Design review of a minibinder for single-stranded DNA-binding protein

The target is single-stranded DNA-binding protein, with the sequence: MYQKRQKVNIGDTRFIYQTNFSGDPARDRFGSDKRRVNVVIPTFEQAQQMMDMGINVKQTKPNPNYTYEEPFVPTFYVPVTVNMDSKWPPHVYWITLQGKRLLCTPETIGQLDFIRVKNVCCQANLVEKRNAPGEFTLYADVMYVEQDEDADPYAERYTRRNAAPDADMAEPNDPNDMPF

The starting binder is: SEARERVLYRSYVKILKFAKFRLENAYKYVRAKAKREGLTPGETQEELAAAYRTYLAAAEAARQRHERLLRQ

The two are predicted to dock like this:
Amino acid sequence: MYQKRQKVNIGDTRFIYQTNFSGDPARDRFGSDKRRVNVVIPTFEQAQQMMDMGINVKQTKPNPNYTYEEPFVPTFYVPVTVNMDSKWPPHVYWITLQGKRLLCTPETIGQLDFIRVKNVCCQANLVEKRNAPGEFTLYADVMYVEQDEDADPYAERYTRRNAAPDADMAEPNDPNDMPF
Amino acid sequence: SEARERVLYRSYVKILKFAKFRLENAYKYVRAKAKREGLTPGETQEELAAAYRTYLAAAEAARQRHERLLRQ
Repeated sequence: MYQKRQKVNIGDTRFIYQTNFSGDPARDRFGSDKRRVNVVIPTFEQAQQMMDMGINVKQTKPNPNYTYEEPFVPTFYVPVTVNMDSKWPPHVYWITLQGKRLLCTPETIGQLDFIRVKNVCCQANLVEKRNAPGEFTLYADVMYVEQDEDADPYAERYTRRNAAPDADMAEPNDPNDMPF
Repeated sequence: SEARERVLYRSYVKILKFAKFRLENAYKYVRAKAKREGLTPGETQEELAAAYRTYLAAAEAARQRHERLLRQ
């Protein structure tokens, strides 16, 4: 009897860090060629529920140089693998500036790495890790990626304030986060 | 089941670690604020104590949540 996989819905939300819809090792901190994105979990309550399900929820940490002029507030996030080569590939929709809803193919999905993203809604399947019974990684089932307008290329120069350093460091990718 | 209890216990431990991490960052924030704003030792201790009480409440809530989940 084939067991139905559990799913989680995350969104409305955003990505954190550089996306890798392309599966390009140069876009991954650790050289992976997997198509993978980091999806922010909007609330601590949802992060708790996901941890109870055996999902490896990650959190941001302050940079060593963080000055604490403001309280440090961690962001919770989870990597989501986008396997375009599976028998049942995920449905990834690009919501364009023109309002079109485009279903991405393996040949077009990499374009999402080069747009500003306004909003993300993601449904992911839980896939059990090979070396950790009861622990799961996330594979996209359905994803909506809504494009935002491009920033004025000159606005950043003329409105830039002294930006705080990135207060966050990503946790390293864990080999045990990959399904087998 | 044994597998379910193990996963829930690891989740509980993670939640406690997150609560402690938040306390550690709250202490760093309070100490930085004290230096920046010239807080007295008494004012500083009052804010540190408040952060600690918040942590204790979060830890107790996590424990009660864990017990509830084990009963399901």

Every structure and binding effect described here is a computational prediction, not a measurement.

The arginine 6 to lysine variant comes out about even with the starting binder in predicted affinity. Arg6, early in the binder's first helix, only grazes target Pro133, and lysine makes no lasting contact, so little seems to be at stake here. The starting design remains the running best.

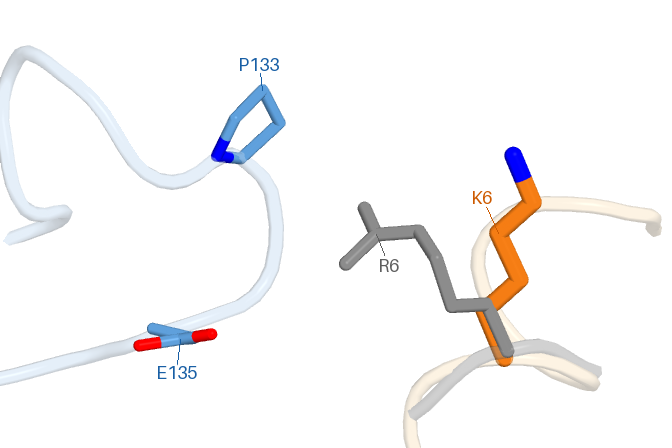
Arginine 6 to lysine near target Pro133 and Glu135, with the old side chain gray, the new one orange and target residues blue. Throughout, dashed lines are the polar contacts of just the one model drawn; the description keeps to bonds found in a majority of the models.

If arginine 65 to lysine is introduced into the second helix, binding is expected to stay about the same. Arg65 rests against target Gln48 and forms a salt bridge with target Asp52. Lysine gives up the Gln48 contact, and binder Phe21 parts from target Phe72, but the salt bridge survives, which may be enough. The substitution is not kept.

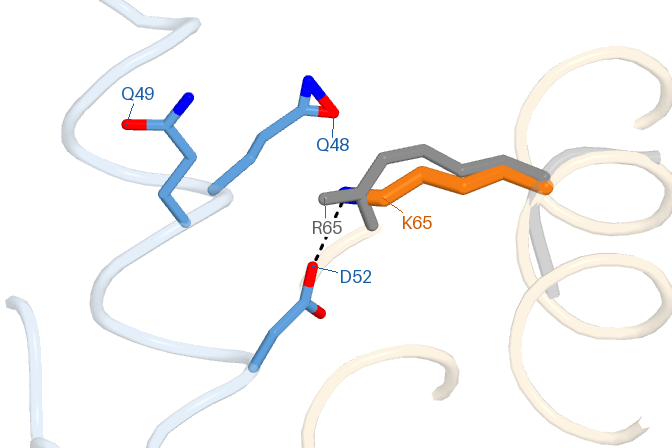
Arginine 65 to lysine, with target Gln48, Gln49 and Asp52.

The tyrosine 29 to lysine variant's affinity is estimated to be far lower than that of the running best. Tyr29, on the first helix, lies against Tyr68, Glu70 and Pro71 in a target loop. With lysine, the binder cannot be placed reliably, suggesting that a positive charge is no substitute for the ring, even beside a glutamate.

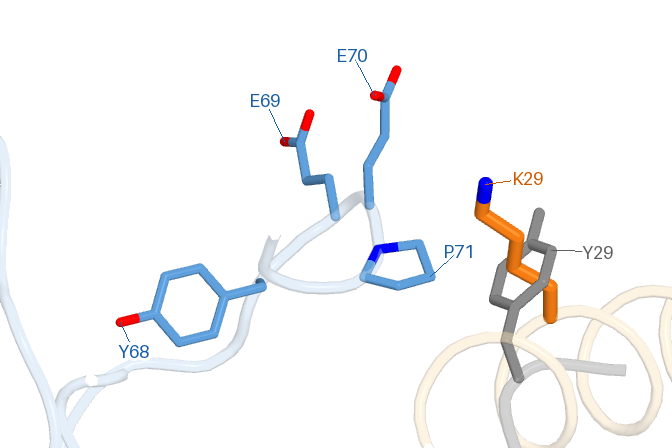
Tyrosine 29 to lysine, with target Tyr68, Glu69, Glu70 and Pro71.

Swapping arginine 65 to alanine is predicted to leave a much weaker binder. Alanine has neither the reach nor the charge that arginine brings to target Gln48 and Asp52, and no convincing complex emerges. Since lysine is tolerated here, the salt bridge is probably the important loss.

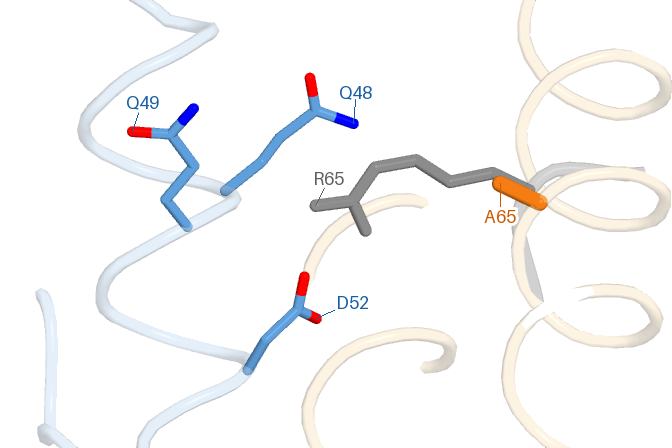
Arginine 65 to alanine, overlaid on the earlier design's pose, with target Gln48, Gln49 and Asp52.

If leucine 8 to methionine, arginine 10 to glycine and leucine 69 to alanine are engineered in together, the target is expected to find the binder a far looser partner. In the running best, Leu8 sits against target Asp52, Leu69 brushes it from the second helix, and Arg10 pairs with target Glu135. The variant has no dependable binding mode. Glycine removes a charge and may destabilize the first helix, but no substitution can be singled out.

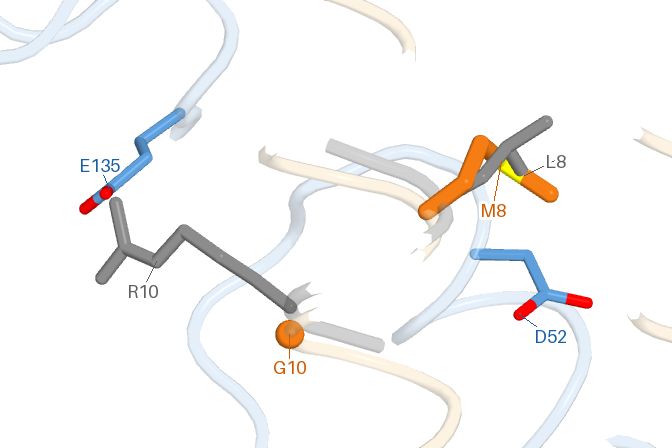
Leucine 8 to methionine and arginine 10 to glycine, with target Asp52 and Glu135.

The computed affinity of the phenylalanine 18 to serine variant comes out far behind the running best. Phe18, midway along the first helix, nestles among target Met51, Gln59 and Phe76. Small, polar serine would leave this largely nonpolar patch uncovered, which may be why the binder no longer finds a clear position.

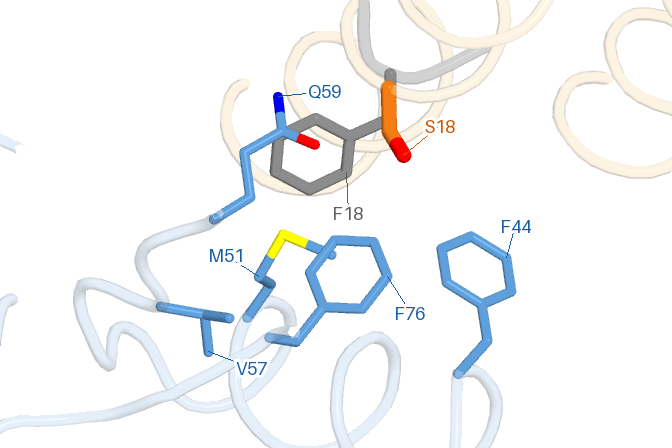
Phenylalanine 18 to serine, overlaid on the earlier design's pose, with target Phe44, Met51, Val57, Gln59 and Phe76.

If tyrosine 29 to glycine is introduced, predicted binding weakens sharply. Glycine offers no side chain to target Tyr68, Glu70 and Pro71, and the modelled complex becomes uncertain. Its poor fit in helices may add to the harm, though loss of the ring is what it shares with the lysine variant.

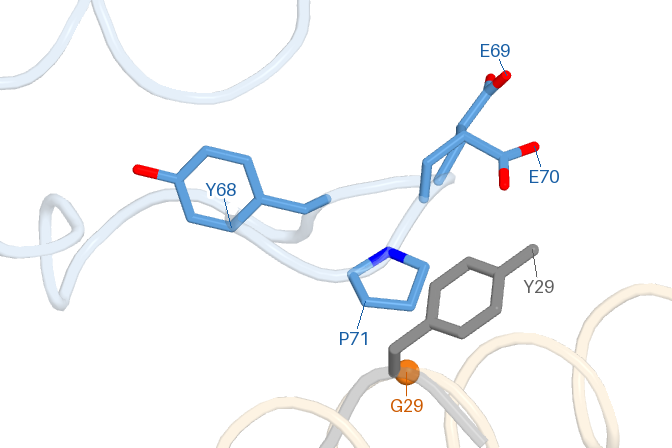
Tyrosine 29 to glycine, with target Tyr68, Glu69, Glu70 and Pro71.

The serine 11 to alanine variant's affinity is estimated to be close to that of the running best. Ser11, on the first helix, fits against target Met51 and Asp52 and hydrogen bonds to the latter's side chain and backbone. Alanine keeps the packing without the bonds, so a close fit appears to matter more than the hydroxyl. The starting design is still the running best.

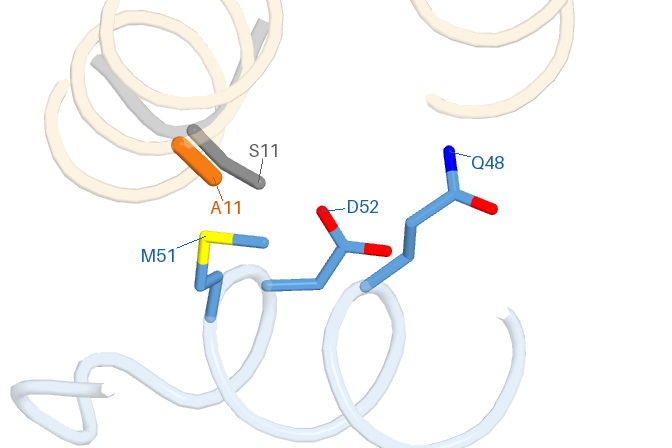
Serine 11 to alanine, with target Gln48, Met51 and Asp52.

Swapping phenylalanine 21 to aspartate is predicted to make a stronger binder. Phe21, on the first helix, lies across target Gln59, Lys61, Pro62 and Phe72. Aspartate instead hydrogen bonds to Gln59 and forms a salt bridge with Lys61, apparently a better match for these polar side chains. The gain comes even though binder Lys17 now sits near the like charge of target Lys61, and binder Asn25 stops packing against target Tyr68. This variant becomes the running best.

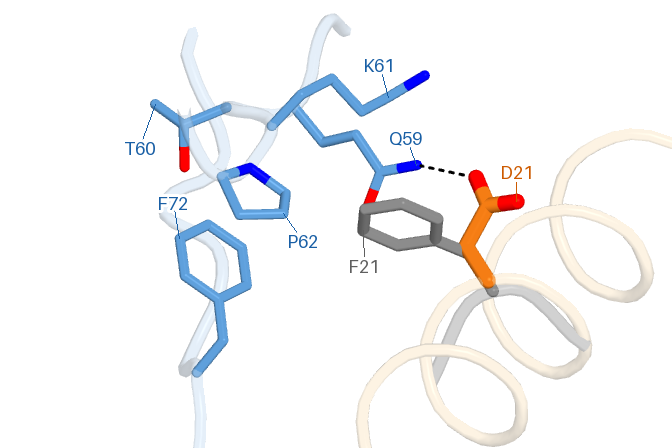
Phenylalanine 21 to aspartate, with target Gln59, Lys61, Pro62 and Phe72.

With valine 7 to threonine engineered in, the target is expected to find the binder a tighter partner. Val7, early in the first helix, touches Gly134 in a target loop. Threonine is similar in size, but its hydroxyl allows a hydrogen bond to that glycine's backbone, a plausible source of the gain. Thr7 is carried forward with Asp21.

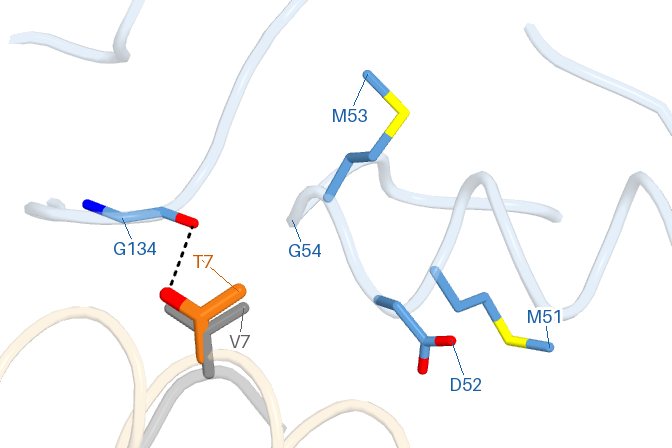
Valine 7 to threonine, with target Met51, Asp52, Met53, Gly54 and Gly134.

Set against the running best, the leucine 69 to lysine variant comes out far behind in predicted affinity. Where leucine only skims target Asp52, lysine forms a salt bridge, and binder Arg22 also settles against target Pro74. However, binder Thr7 loses its bond to target Gly134, while binder Asn25 and Lys28 lose their hold on target Tyr68. The new charge pair may shift the binder at the expense of these loop contacts.

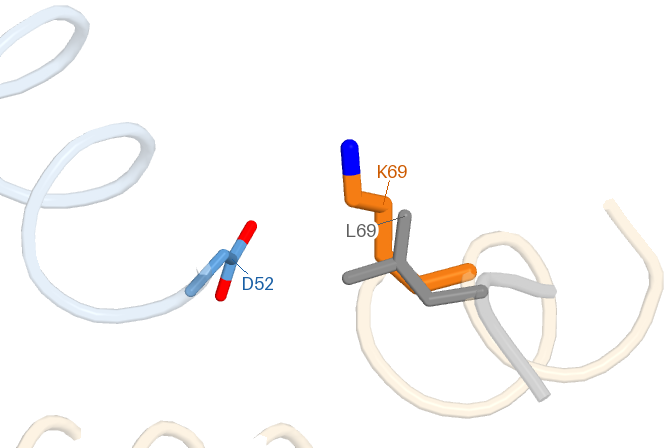
Leucine 69 to lysine, with target Asp52.

If lysine 28 to arginine is introduced, binding is predicted to weaken greatly. Lys28, on the first helix, lies against target Tyr68, whereas arginine only glances off target Pro62 and Pro64. The distant bond from binder Thr7 to target Gly134 also disappears. Since the charge is unchanged, lysine's value probably lies in how its slender chain fits the tyrosine.

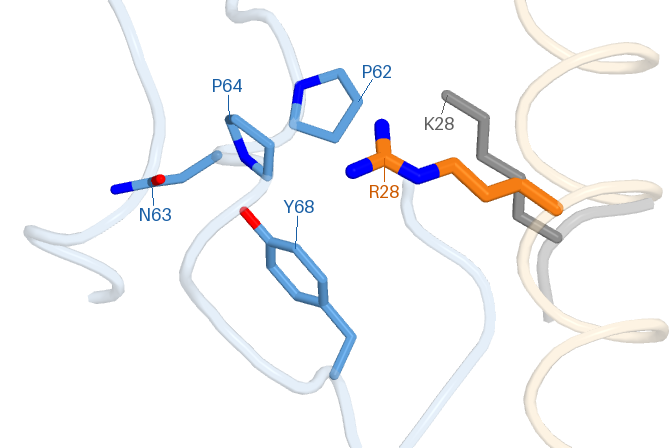
Lysine 28 to arginine, with target Pro62, Asn63, Pro64 and Tyr68.

The tyrosine 29 to isoleucine variant's affinity is estimated to be far below that of the running best. Tyrosine's packing with target Tyr68, Glu70 and Pro71 gives way to a poorly defined complex. Hydrophobicity alone seems insufficient, as isoleucine, like lysine and glycine, lacks a broad, flat ring to lay against this loop.

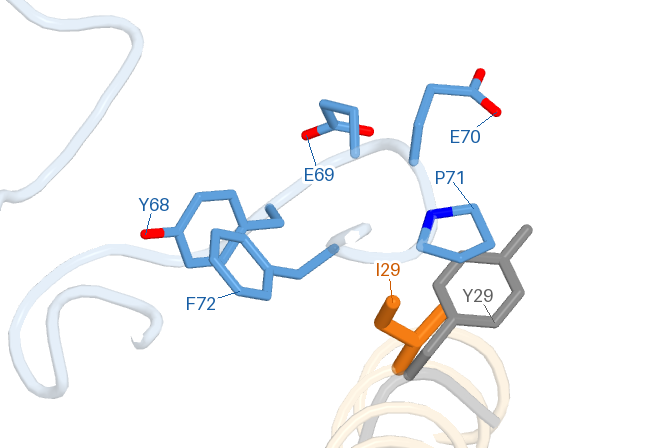
Tyrosine 29 to isoleucine, with target Tyr68, Glu70, Pro71 and Phe72.

Swapping alanine 3 to leucine, valine 13 to lysine and arginine 22 to aspartate, all in the first helix, is predicted to give a stronger binder. Leu3 reaches target Pro133 and Gly134, where alanine has no stable contact. Position 13 stays clear of the target, position 22 only brushes target Pro74 before and after, and Thr7 loses its bond to target Gly134. Leucine's added packing is the most visible explanation, but it cannot be separated from the charge changes. All three substitutions join the running best.

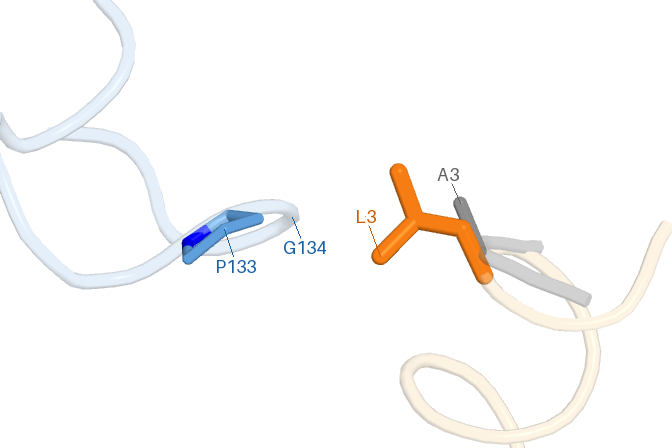
Alanine 3 to leucine, with target Pro133 and Gly134.

If lysine 14 to phenylalanine, phenylalanine 18 to leucine and tyrosine 29 to methionine are built in together, the binder is modelled as a far looser partner. Lys14, on the first helix, rests on target Met51 and hydrogen bonds to target Asn56 and the backbone of Val57, bonds a phenylalanine side chain cannot make. The other substitutions remove the rings that meet target Phe76 and Tyr68. No trustworthy arrangement results, and each substitution's share of the loss is unknown.

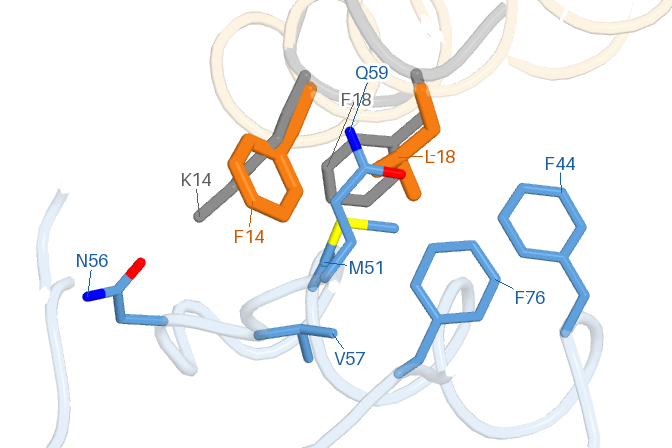
Lysine 14 to phenylalanine and phenylalanine 18 to leucine, overlaid on the earlier design's pose, with target Met51, Asn56, Val57, Gln59 and Phe76.

The variant combining arginine 10 to leucine, asparagine 25 to methionine and lysine 28 to valine comes out far behind the running best in computed affinity. Leu10 still touches target Glu135 but cannot form the salt bridge. Met25 keeps target Pro62 while losing Phe72 and the hydrogen bond to Tyr68, and binder Val28 and Tyr29 no longer meet that tyrosine either. Binder Ser11 and Ile15 also lose packing with target Asp52 and Gln48, respectively. New bonds from binder Arg6 to target Pro133 and Glu135, and from binder Thr7 to target Gly134, apparently fail to compensate, though no single cause is isolated.

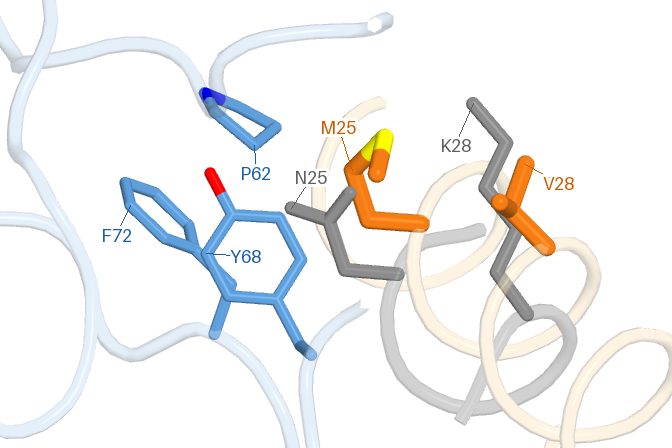
Asparagine 25 to methionine and lysine 28 to valine, with target Pro62, Tyr68 and Phe72.

If serine 11 to histidine is introduced, binding is expected to weaken severely. Serine sits snugly against target Met51 and Asp52, whereas the histidine variant cannot be positioned with any certainty. Given that alanine is tolerated, crowding by the ring is a likelier cause than loss of the hydroxyl.

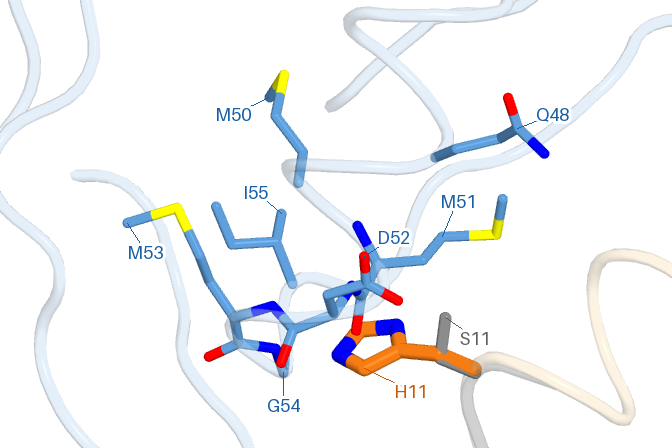
Serine 11 to histidine, overlaid on the earlier design's pose, with target Gln48, Met51, Asp52 and their neighbours.

The best design overall carries alanine 3 to leucine, valine 7 to threonine, valine 13 to lysine, phenylalanine 21 to aspartate and arginine 22 to aspartate. It is predicted to bind far better than the start, with a confidently modelled interface. Its sequence is: SELRERTLYRSYKKILKFAKDDLENAYKYVRAKAKREGLTPGETQEELAAAYRTYLAAAEAARQRHERLLRQ

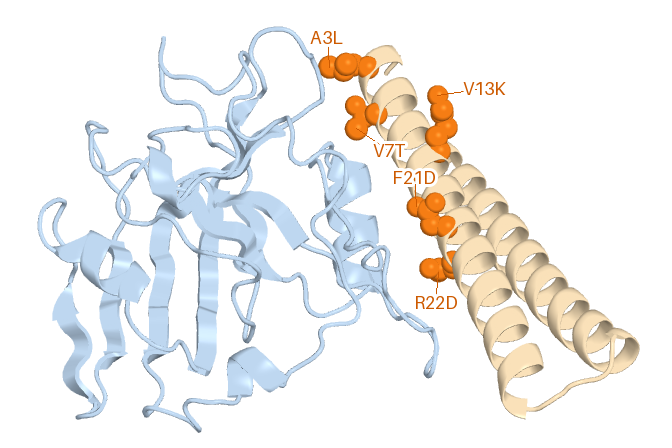
The final complex, with the target pale blue, the binder pale orange and side chains that differ from the start as orange spheres.

Against this target, the predictions favor a first helix that carries most of the interface. At its centre they favor a small residue at 11, lysine at 14 for hydrogen bonding, and phenylalanine at 18 against target Met51 and Phe76, with binder Leu8 and Ile15 packing nearby. From the second helix, arginine or lysine at 65 pairs with target Asp52.

Along the target's loops, they favor Asn25, Lys28 and Tyr29 gathered around target Tyr68, whose backbone also bonds to binder Arg36. Aspartate is preferred to phenylalanine at 21, although the final model retains only its hydrogen bond to target Gln59, without the salt bridge. Near target Pro133 to Glu135, the favored design has Leu3, Thr7 and Arg10, but positions 3 and 10 are never tested alone, and Thr7's hydrogen bond does not persist.

The predictions argue against bulk at 11, removing the rings at 18 or 29, arginine at 28 and losing the charge at 65. They also disfavor lysine at 69, where an added salt bridge comes with the loss of contacts at both ends of the interface.